# Mutations in a nanobody designed against a Morganella DUF4279 protein

The target is a DUF4279 domain-containing protein from Morganella.

Target sequence: MSKVKVTFAIYGDEFNINNVSEILNLSPSKTRIKGVTPPGGKIPSPTTGWSLSTEYEDSHDVMDQINNLSSTLKRKTSELKKIKKIYDVKYVFMLSIKIEDGKAPGFHLDGELLSFVNEIDAAIDLDMYIL

Starting nanobody, numbered sequentially along the chain: QWQLVESGGGLVQAGGSLRLSCTASGFTFRIFEMGWYRQTAGNEREWVAFIDSYLGIVYADSVKGRFTISRDNAKNTVYLQMNSLKPEDTAVYYCAAYNEQYDLNSWGQGTPVTVSS

The predicted pose of the binder on its target:
């Protein structure tokens, strides 16, 4: 069974991580600061980042993980737009897929999701690792 | 399998320039953090410059303003343009790749750079 994790990330050179959490009224899964080596890390982070992610879950359909995360983020559309007015940041949804037994999950990016992604000027990145 | 192949090292006079290249194969290059370490004789490796998949860049203080890292995702290649070279830049330079999902620090065999006075 393939495992799927979805991460929404806000990244840039310099911005206030705590202010992003306050504006969104959300606690991040991970943060990083440009030029700072994270605990247990080996190099300084090249960007500052704020991210919210699921865990890896058994899945036949990536949309289950995307919808869990996007339902929360859709309610924050105006806050996400405000953050881009304050800071020079980019948004990305990272779809991380570990493929086991040669069976990839399916997904269907519908118009409602794509409209939201476009409205906040986000990208979608897909990372697949075949085990 | 995953491979990192460095090239572009050599002997150069102080004040000169070299461009190092590192070509990757066997993985999705775009999502990897890429960069360079260097090692002088008798010392530990030190990081030099890194560029992540978001095109954020960090430089070590000793090379800032003289070295420029860049990447070409279409060619699966990361570059280190080294200008205004000094004898203390003499080292073996290693390309490195990191991806969080694999918890992998991978690097090549190194390319020697010698800067003569």

All structures and outcomes described here are computed predictions, and real binding may differ from them.

Trial 1. D52Y+Y54I+Q101H gives a poorer predicted binder than the starting design, which serves as the template. In the template's CDR2, D52 rests against target P46 and hydrogen-bonds to target T47, while Y54 lies against target Y11 and V92. In CDR3, Q101 hydrogen-bonds to target S96. The variant cannot be placed reliably on the target, so its contacts are unknown, and the loss cannot be assigned to any one mutation.

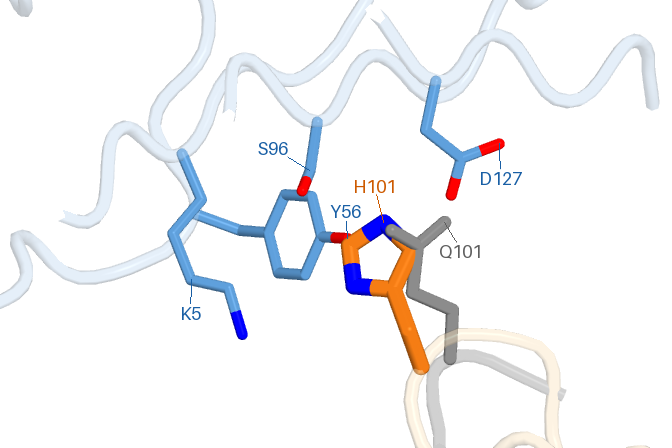
Q101H near target K5, Y56, S96 and D127, with the variant overlaid on the template's pose, the old side chain in gray, the new one in orange and target residues in blue. Each close-up shows one of several predicted models, with close polar atoms joined by dashes; some don't hold up in repeat predictions, and the text doesn't count them.

Trial 2. With R30S+E33R+D52L, the nanobody is a poorer predicted binder. Binder R30 gives up its salt bridge to target D125, and leucine at 52 touches target T47 without the aspartate's hydrogen bond. The new R33 reaches target M94 and pairs with target D127. The pose shifts, and binder D103 replaces E100 as the partner of target K30. The new interactions apparently do not make up for those lost.

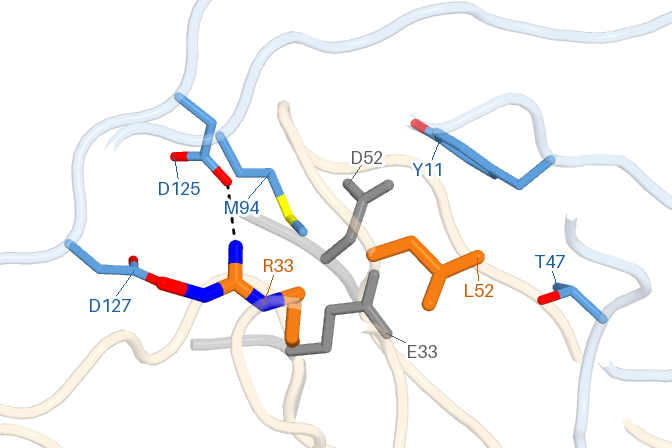
D52L and E33R with target Y11, T47, M94, D125 and D127, the old binder overlaid on the new pose.

Trial 3. E33P+F50H produces a far poorer predicted binder. In the template, F50 sits against target I43, which binder E33 only grazes; the variant has no dependable pose. Proline may distort the backbone at the end of CDR1, and histidine is a more polar neighbor for an isoleucine, but neither effect is tested separately.

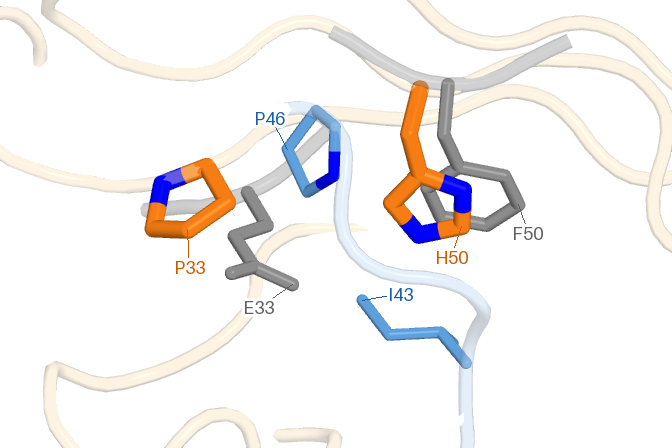
F50H and E33P beside target I43 and P46.

Trial 4. S53R makes a better predicted binder and becomes the template. The CDR2 serine has no consistent contact with the target, whereas arginine lies along target M94 and forms salt bridges with target D125 and D127. Arginine appears well suited to this patch of strand residues, since its aliphatic stem can cover the methionine while its charged tip reaches the carboxylates.

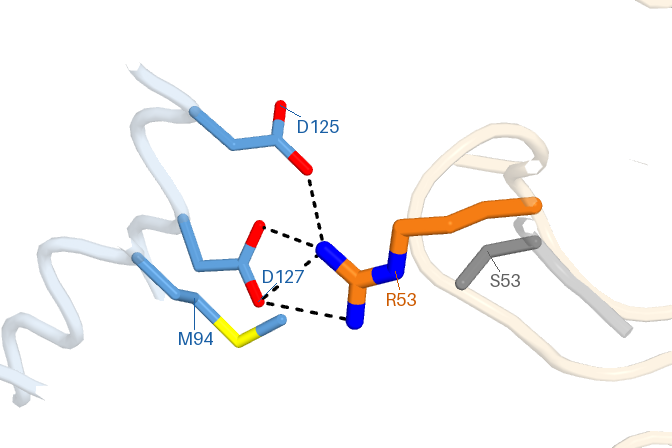
S53R with target M94, D125 and D127.

Trial 5. The R53S+D103R variant is a poorer predicted binder than the new template. Serine at 53 abandons target M94, D125 and D127, and neighboring binder Y54 loses touch with target V92. In CDR3, D103R breaks a salt bridge to target K42 and finds no regular partner. Reversing the gain of trial 4 could be enough to explain the result, so the cost of D103R is uncertain.

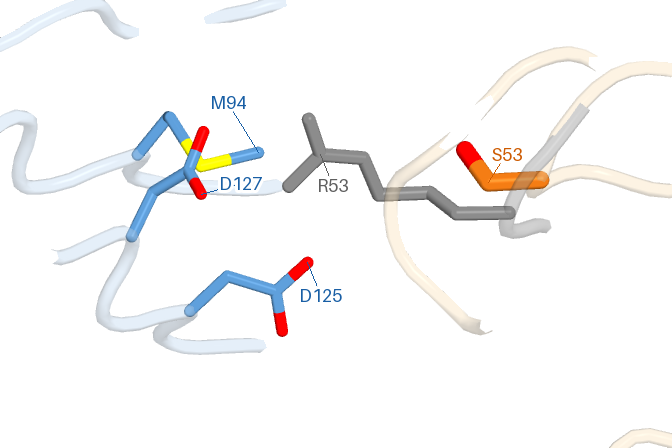
R53S beside target M94, D125 and D127.

Trial 6. D52F alone yields a far poorer predicted binder. The phenylalanine keeps the aspartate's contact with target P46 and adds target I43, while binder L55 meets target Y11. However, binder R30 loses its salt bridge to target D125, and binder V58 leaves target P44. A bulky ring in place of a small polar group probably disturbs how CDR2 fits against this target loop.

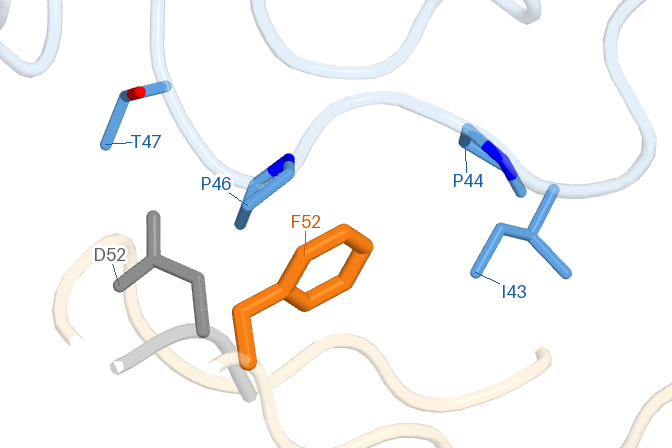
D52F among target I43, P44, P46 and T47.

Trial 7. R53V results in a poorer predicted binder. Valine retains none of the arginine's contacts with target M94, D125 and D127. Although hydrophobic, it seems too short to reach the methionine, and it offers no charge to the aspartates.

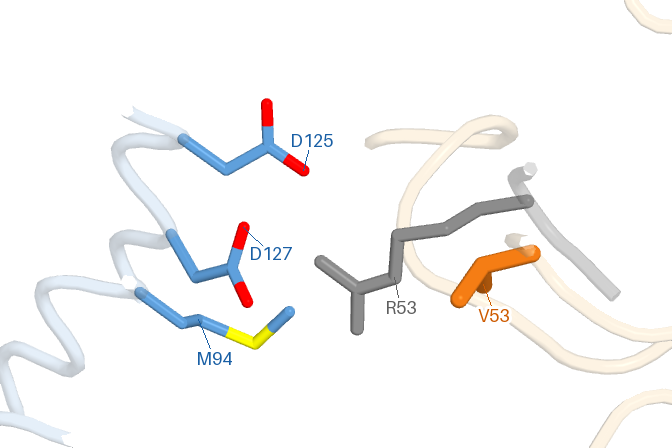
R53V near target M94, D125 and D127.

Trial 8. R53T+Q101F is a far poorer predicted binder than the template. Threonine at 53 disengages from target M94, D125 and D127. Binder Q101 hydrogen-bonds to target K5, makes a backbone hydrogen bond with target Y56 and touches target M94; the phenylalanine lies instead against target K98, Y129 and L131. The drop exceeds that of R53V, suggesting an added cost from losing the glutamine's polar contacts, although neither mutation is tried alone.

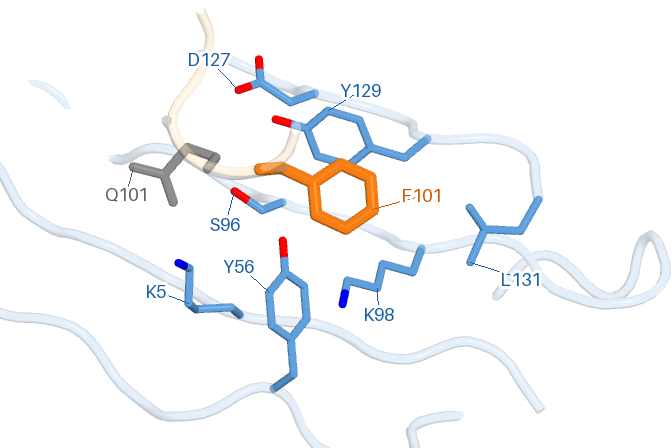
Q101F with target K5, Y56, S96, K98, D127, Y129 and L131.

Trial 9. R53N leaves the nanobody a poorer predicted binder. Asparagine can donate hydrogen bonds, yet it makes no lasting contact where arginine engages target M94, D125 and D127. Together with the serine, valine and threonine variants, this suggests that position 53 needs length, positive charge or both.

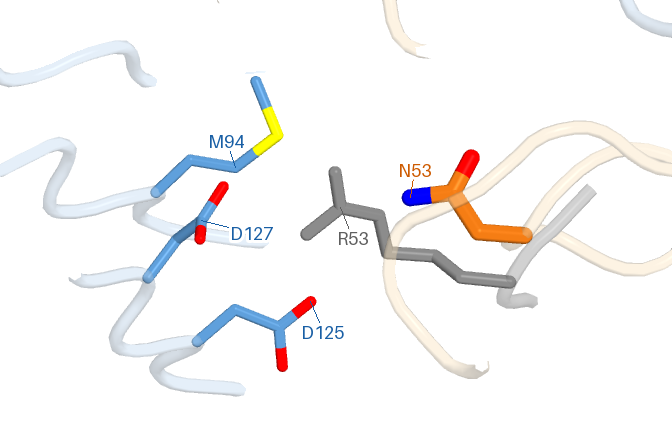
R53N alongside target M94, D125 and D127.

Trial 10. Y54F+I57T gives a better predicted binder, and both mutations enter the template. Binder F54 keeps the ring's contacts with target Y11, V92 and M94 but no longer touches or hydrogen-bonds to target D125. Binder T57 loses a backbone hydrogen bond to target K34 and only brushes target K34 and P46. Elsewhere, binder R30 gains a salt bridge to target D127 and a hydrogen bond to the backbone of target L126. A ring without a hydroxyl may better suit the largely nonpolar surface facing position 54.

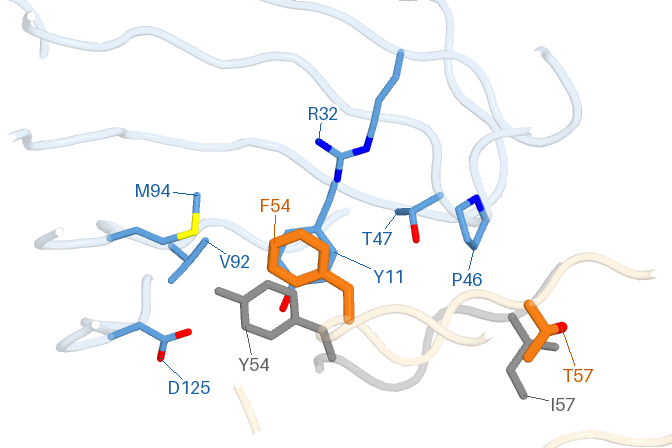
Y54F and I57T with target Y11, R32, P46, T47, V92, M94 and D125.

Trial 11. The reversion T57I is about as good a predicted binder as the template, which keeps T57. Either side chain makes only glancing contact with target K34 and P46. Because this variant differs from the trial 4 design by Y54F alone, that mutation is the likely source of the gain in trial 10.

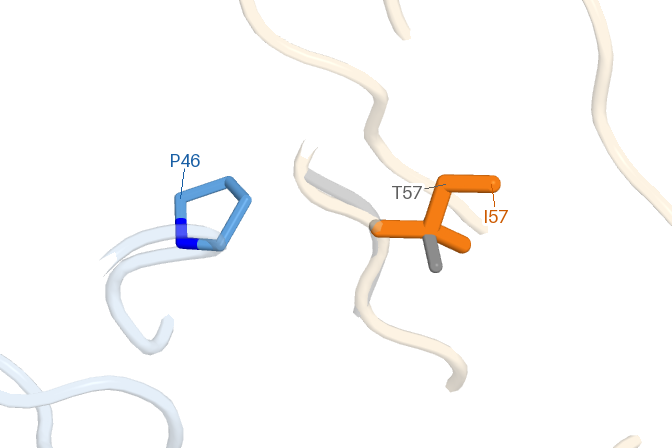
T57I next to target P46.

Trial 12. Y102F makes neither a better nor a poorer predicted binder and is not retained. In CDR3, Y102 contacts target Y129 and hydrogen-bonds to the backbone of target I130. Phenylalanine instead settles among target Y56, S96, I97, K98, D127, M128 and Y129. Binder R53, E100 and Q101 gain contacts with target M94, R32 and K5, respectively, while binder R30, I31 and F54 lose theirs with target D127, Y129 and M94. These changes may roughly cancel.

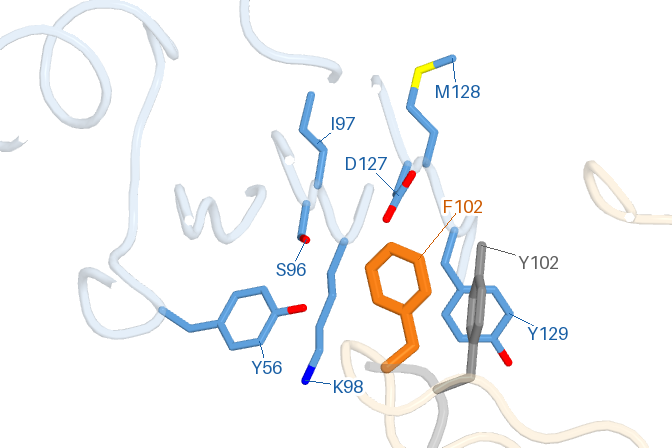
Y102F among target Y56, S96 to K98 and D127 to Y129, the old binder overlaid on the new pose.

Trial 13. I31F+G56H+N99I turns the template into a far poorer predicted binder. Binder residue 31 moves from target Y129 to target D125 and L126, while residue 99 stays on target Y129. Histidine at 56 presses against target Y11, P46 and T47, where glycine only skims the latter two. The pose shifts, and despite some new contacts, binder D52 loses its hydrogen bond to target T47 and binder R30 its links to target L126 and D127. Added bulk in CDR1 or CDR2 plausibly displaces the nanobody.

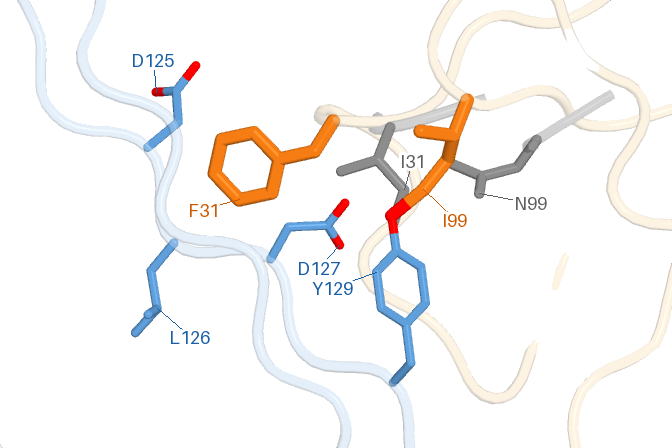
I31F and N99I with target D125, L126, D127 and Y129.

Trial 14. With Q101W, the design is a poorer predicted binder. Tryptophan remains against target Y56 and Y129 but lacks the glutamine's hydrogen bond to Y56. Binder R30 again releases target L126 and D127, although binder E33 gains a salt bridge to target R32. In line with trials 1 and 8, position 101 appears to favor a flexible amide over a ring.

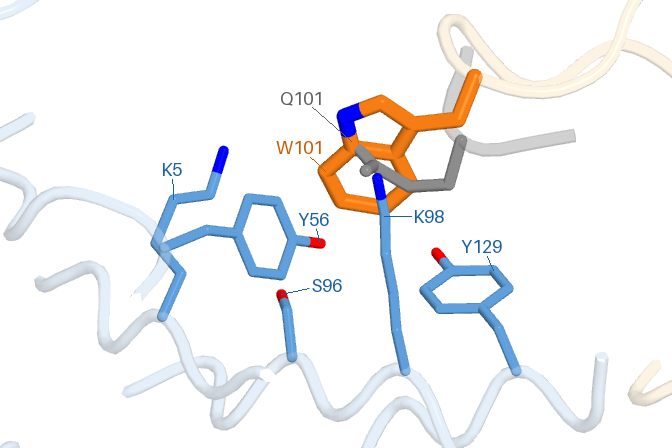
Q101W near target K5, Y56, S96, K98 and Y129.

Trial 15. I31R+V58A produces a far poorer predicted binder. Binder I31 contacts target Y129, whereas the arginine forms salt bridges with target D125 and D127 and hydrogen-bonds to the backbone of target L126. Alanine at 58 loses the valine's hold on target P44 and P46, and the nanobody adopts a different pose. R31 may compete with binder R53 for the same aspartates, or the smaller residue 58 may loosen the fit on the target loop; the trial does not distinguish these explanations.

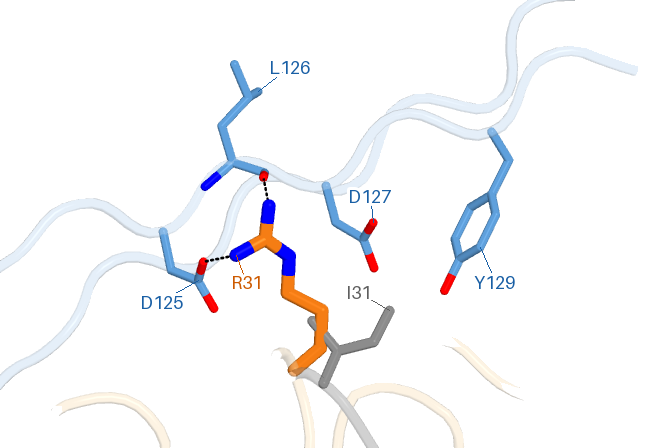
I31R beside target D125, L126, D127 and Y129.

Trial 16. V58L+Y102I is a predicted binder on a par with the template, which stays unchanged. Leucine at 58 keeps target P44 and P46 and extends to target K34 and G35. Isoleucine at 102 touches target D127 and Y129 but lacks the hydrogen bond to target I130. As the pose shifts, binder W2, F50 and R53 gain contacts while binder R30 and I31 lose some, with no evident net benefit.

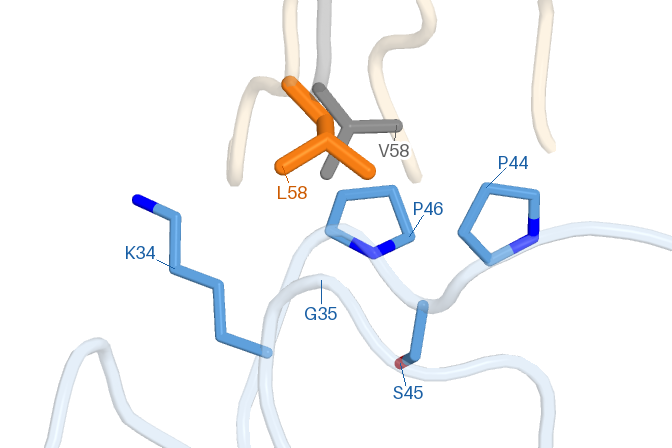
V58L with target K34, G35, P44, S45 and P46.

Trial 17. F50L+T57I+Y102F yields a better predicted binder and becomes the template. Leucine at 50 keeps the contact with target I43 and adds target P44. Binder I57 goes from light contact to backbone hydrogen bonds with target K34 and P46. Binder F102 trades the bond to target I130 for the broad site seen in trial 12. Binder W2, V58 and E100 also gain target Y129, K34 and R32, respectively, while binder R30 and I31 lose contacts. Since T57I and Y102F each change little alone, the gain may come from F50L or from the combination; F50L is not tested by itself.

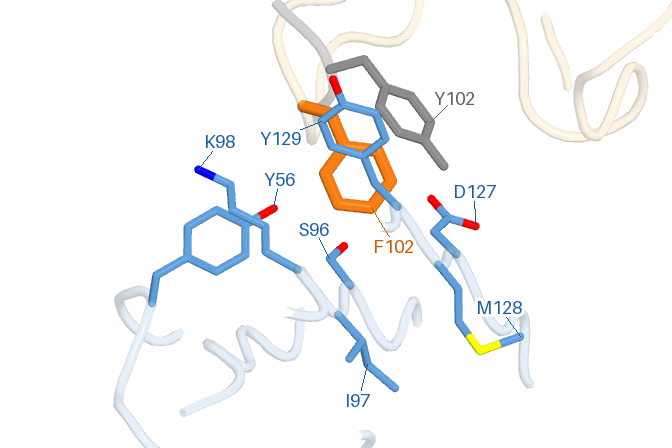
Y102F with target Y56, S96 to K98 and D127 to Y129, the old binder superimposed on the new pose.

The trial 17 design is the best overall and a far better predicted binder than the start, with a confidently modelled interface. It carries F50L+S53R+Y54F+Y102F, position 57 having returned to isoleucine.

Final sequence: QWQLVESGGGLVQAGGSLRLSCTASGFTFRIFEMGWYRQTAGNEREWVALIDRFLGIVYADSVKGRFTISRDNAKNTVYLQMNSLKPEDTAVYYCAAYNEQFDLNSWGQGTPVTVSS

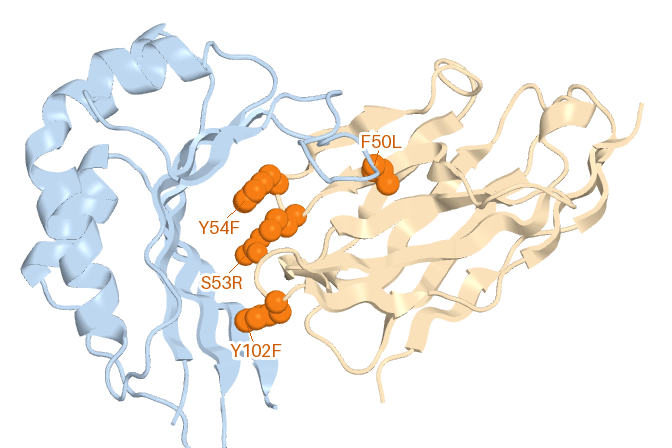
The whole final complex, with the target in pale blue, the binder in pale orange and the side chains that differ from the start as orange spheres.

On the target's strands, the predictions favor a long, positively charged side chain at binder position 53, where arginine spans target M94, D125 and D127, and a nonpolar ring at 54 against target Y11, V92 and M94. In CDR3, they favor a flexible hydrogen-bonding residue at 101, near target K5, Y56 and S96. The best design also places binder E100 by target K30 and R32 and binder F102 across the strands beside target Y129, although phenylalanine at 102 brings no predicted gain alone.

Along the target loop from I43 to T47, the predictions favor a small polar aspartate at binder position 52, surrounded by hydrophobic W47, L50 and V58 and supported by backbone hydrogen bonds at 57. They disfavor short neutral residues at 53, bulky hydrophobic ones at 52 and rings at 101. Combinations that enlarge binder residues 31 and 56, shrink 58, or pair proline at 33 with histidine at 50 also give far poorer predicted binders, though the individual causes remain unresolved. Extra contacts alone are not expected to help when they displace existing ones.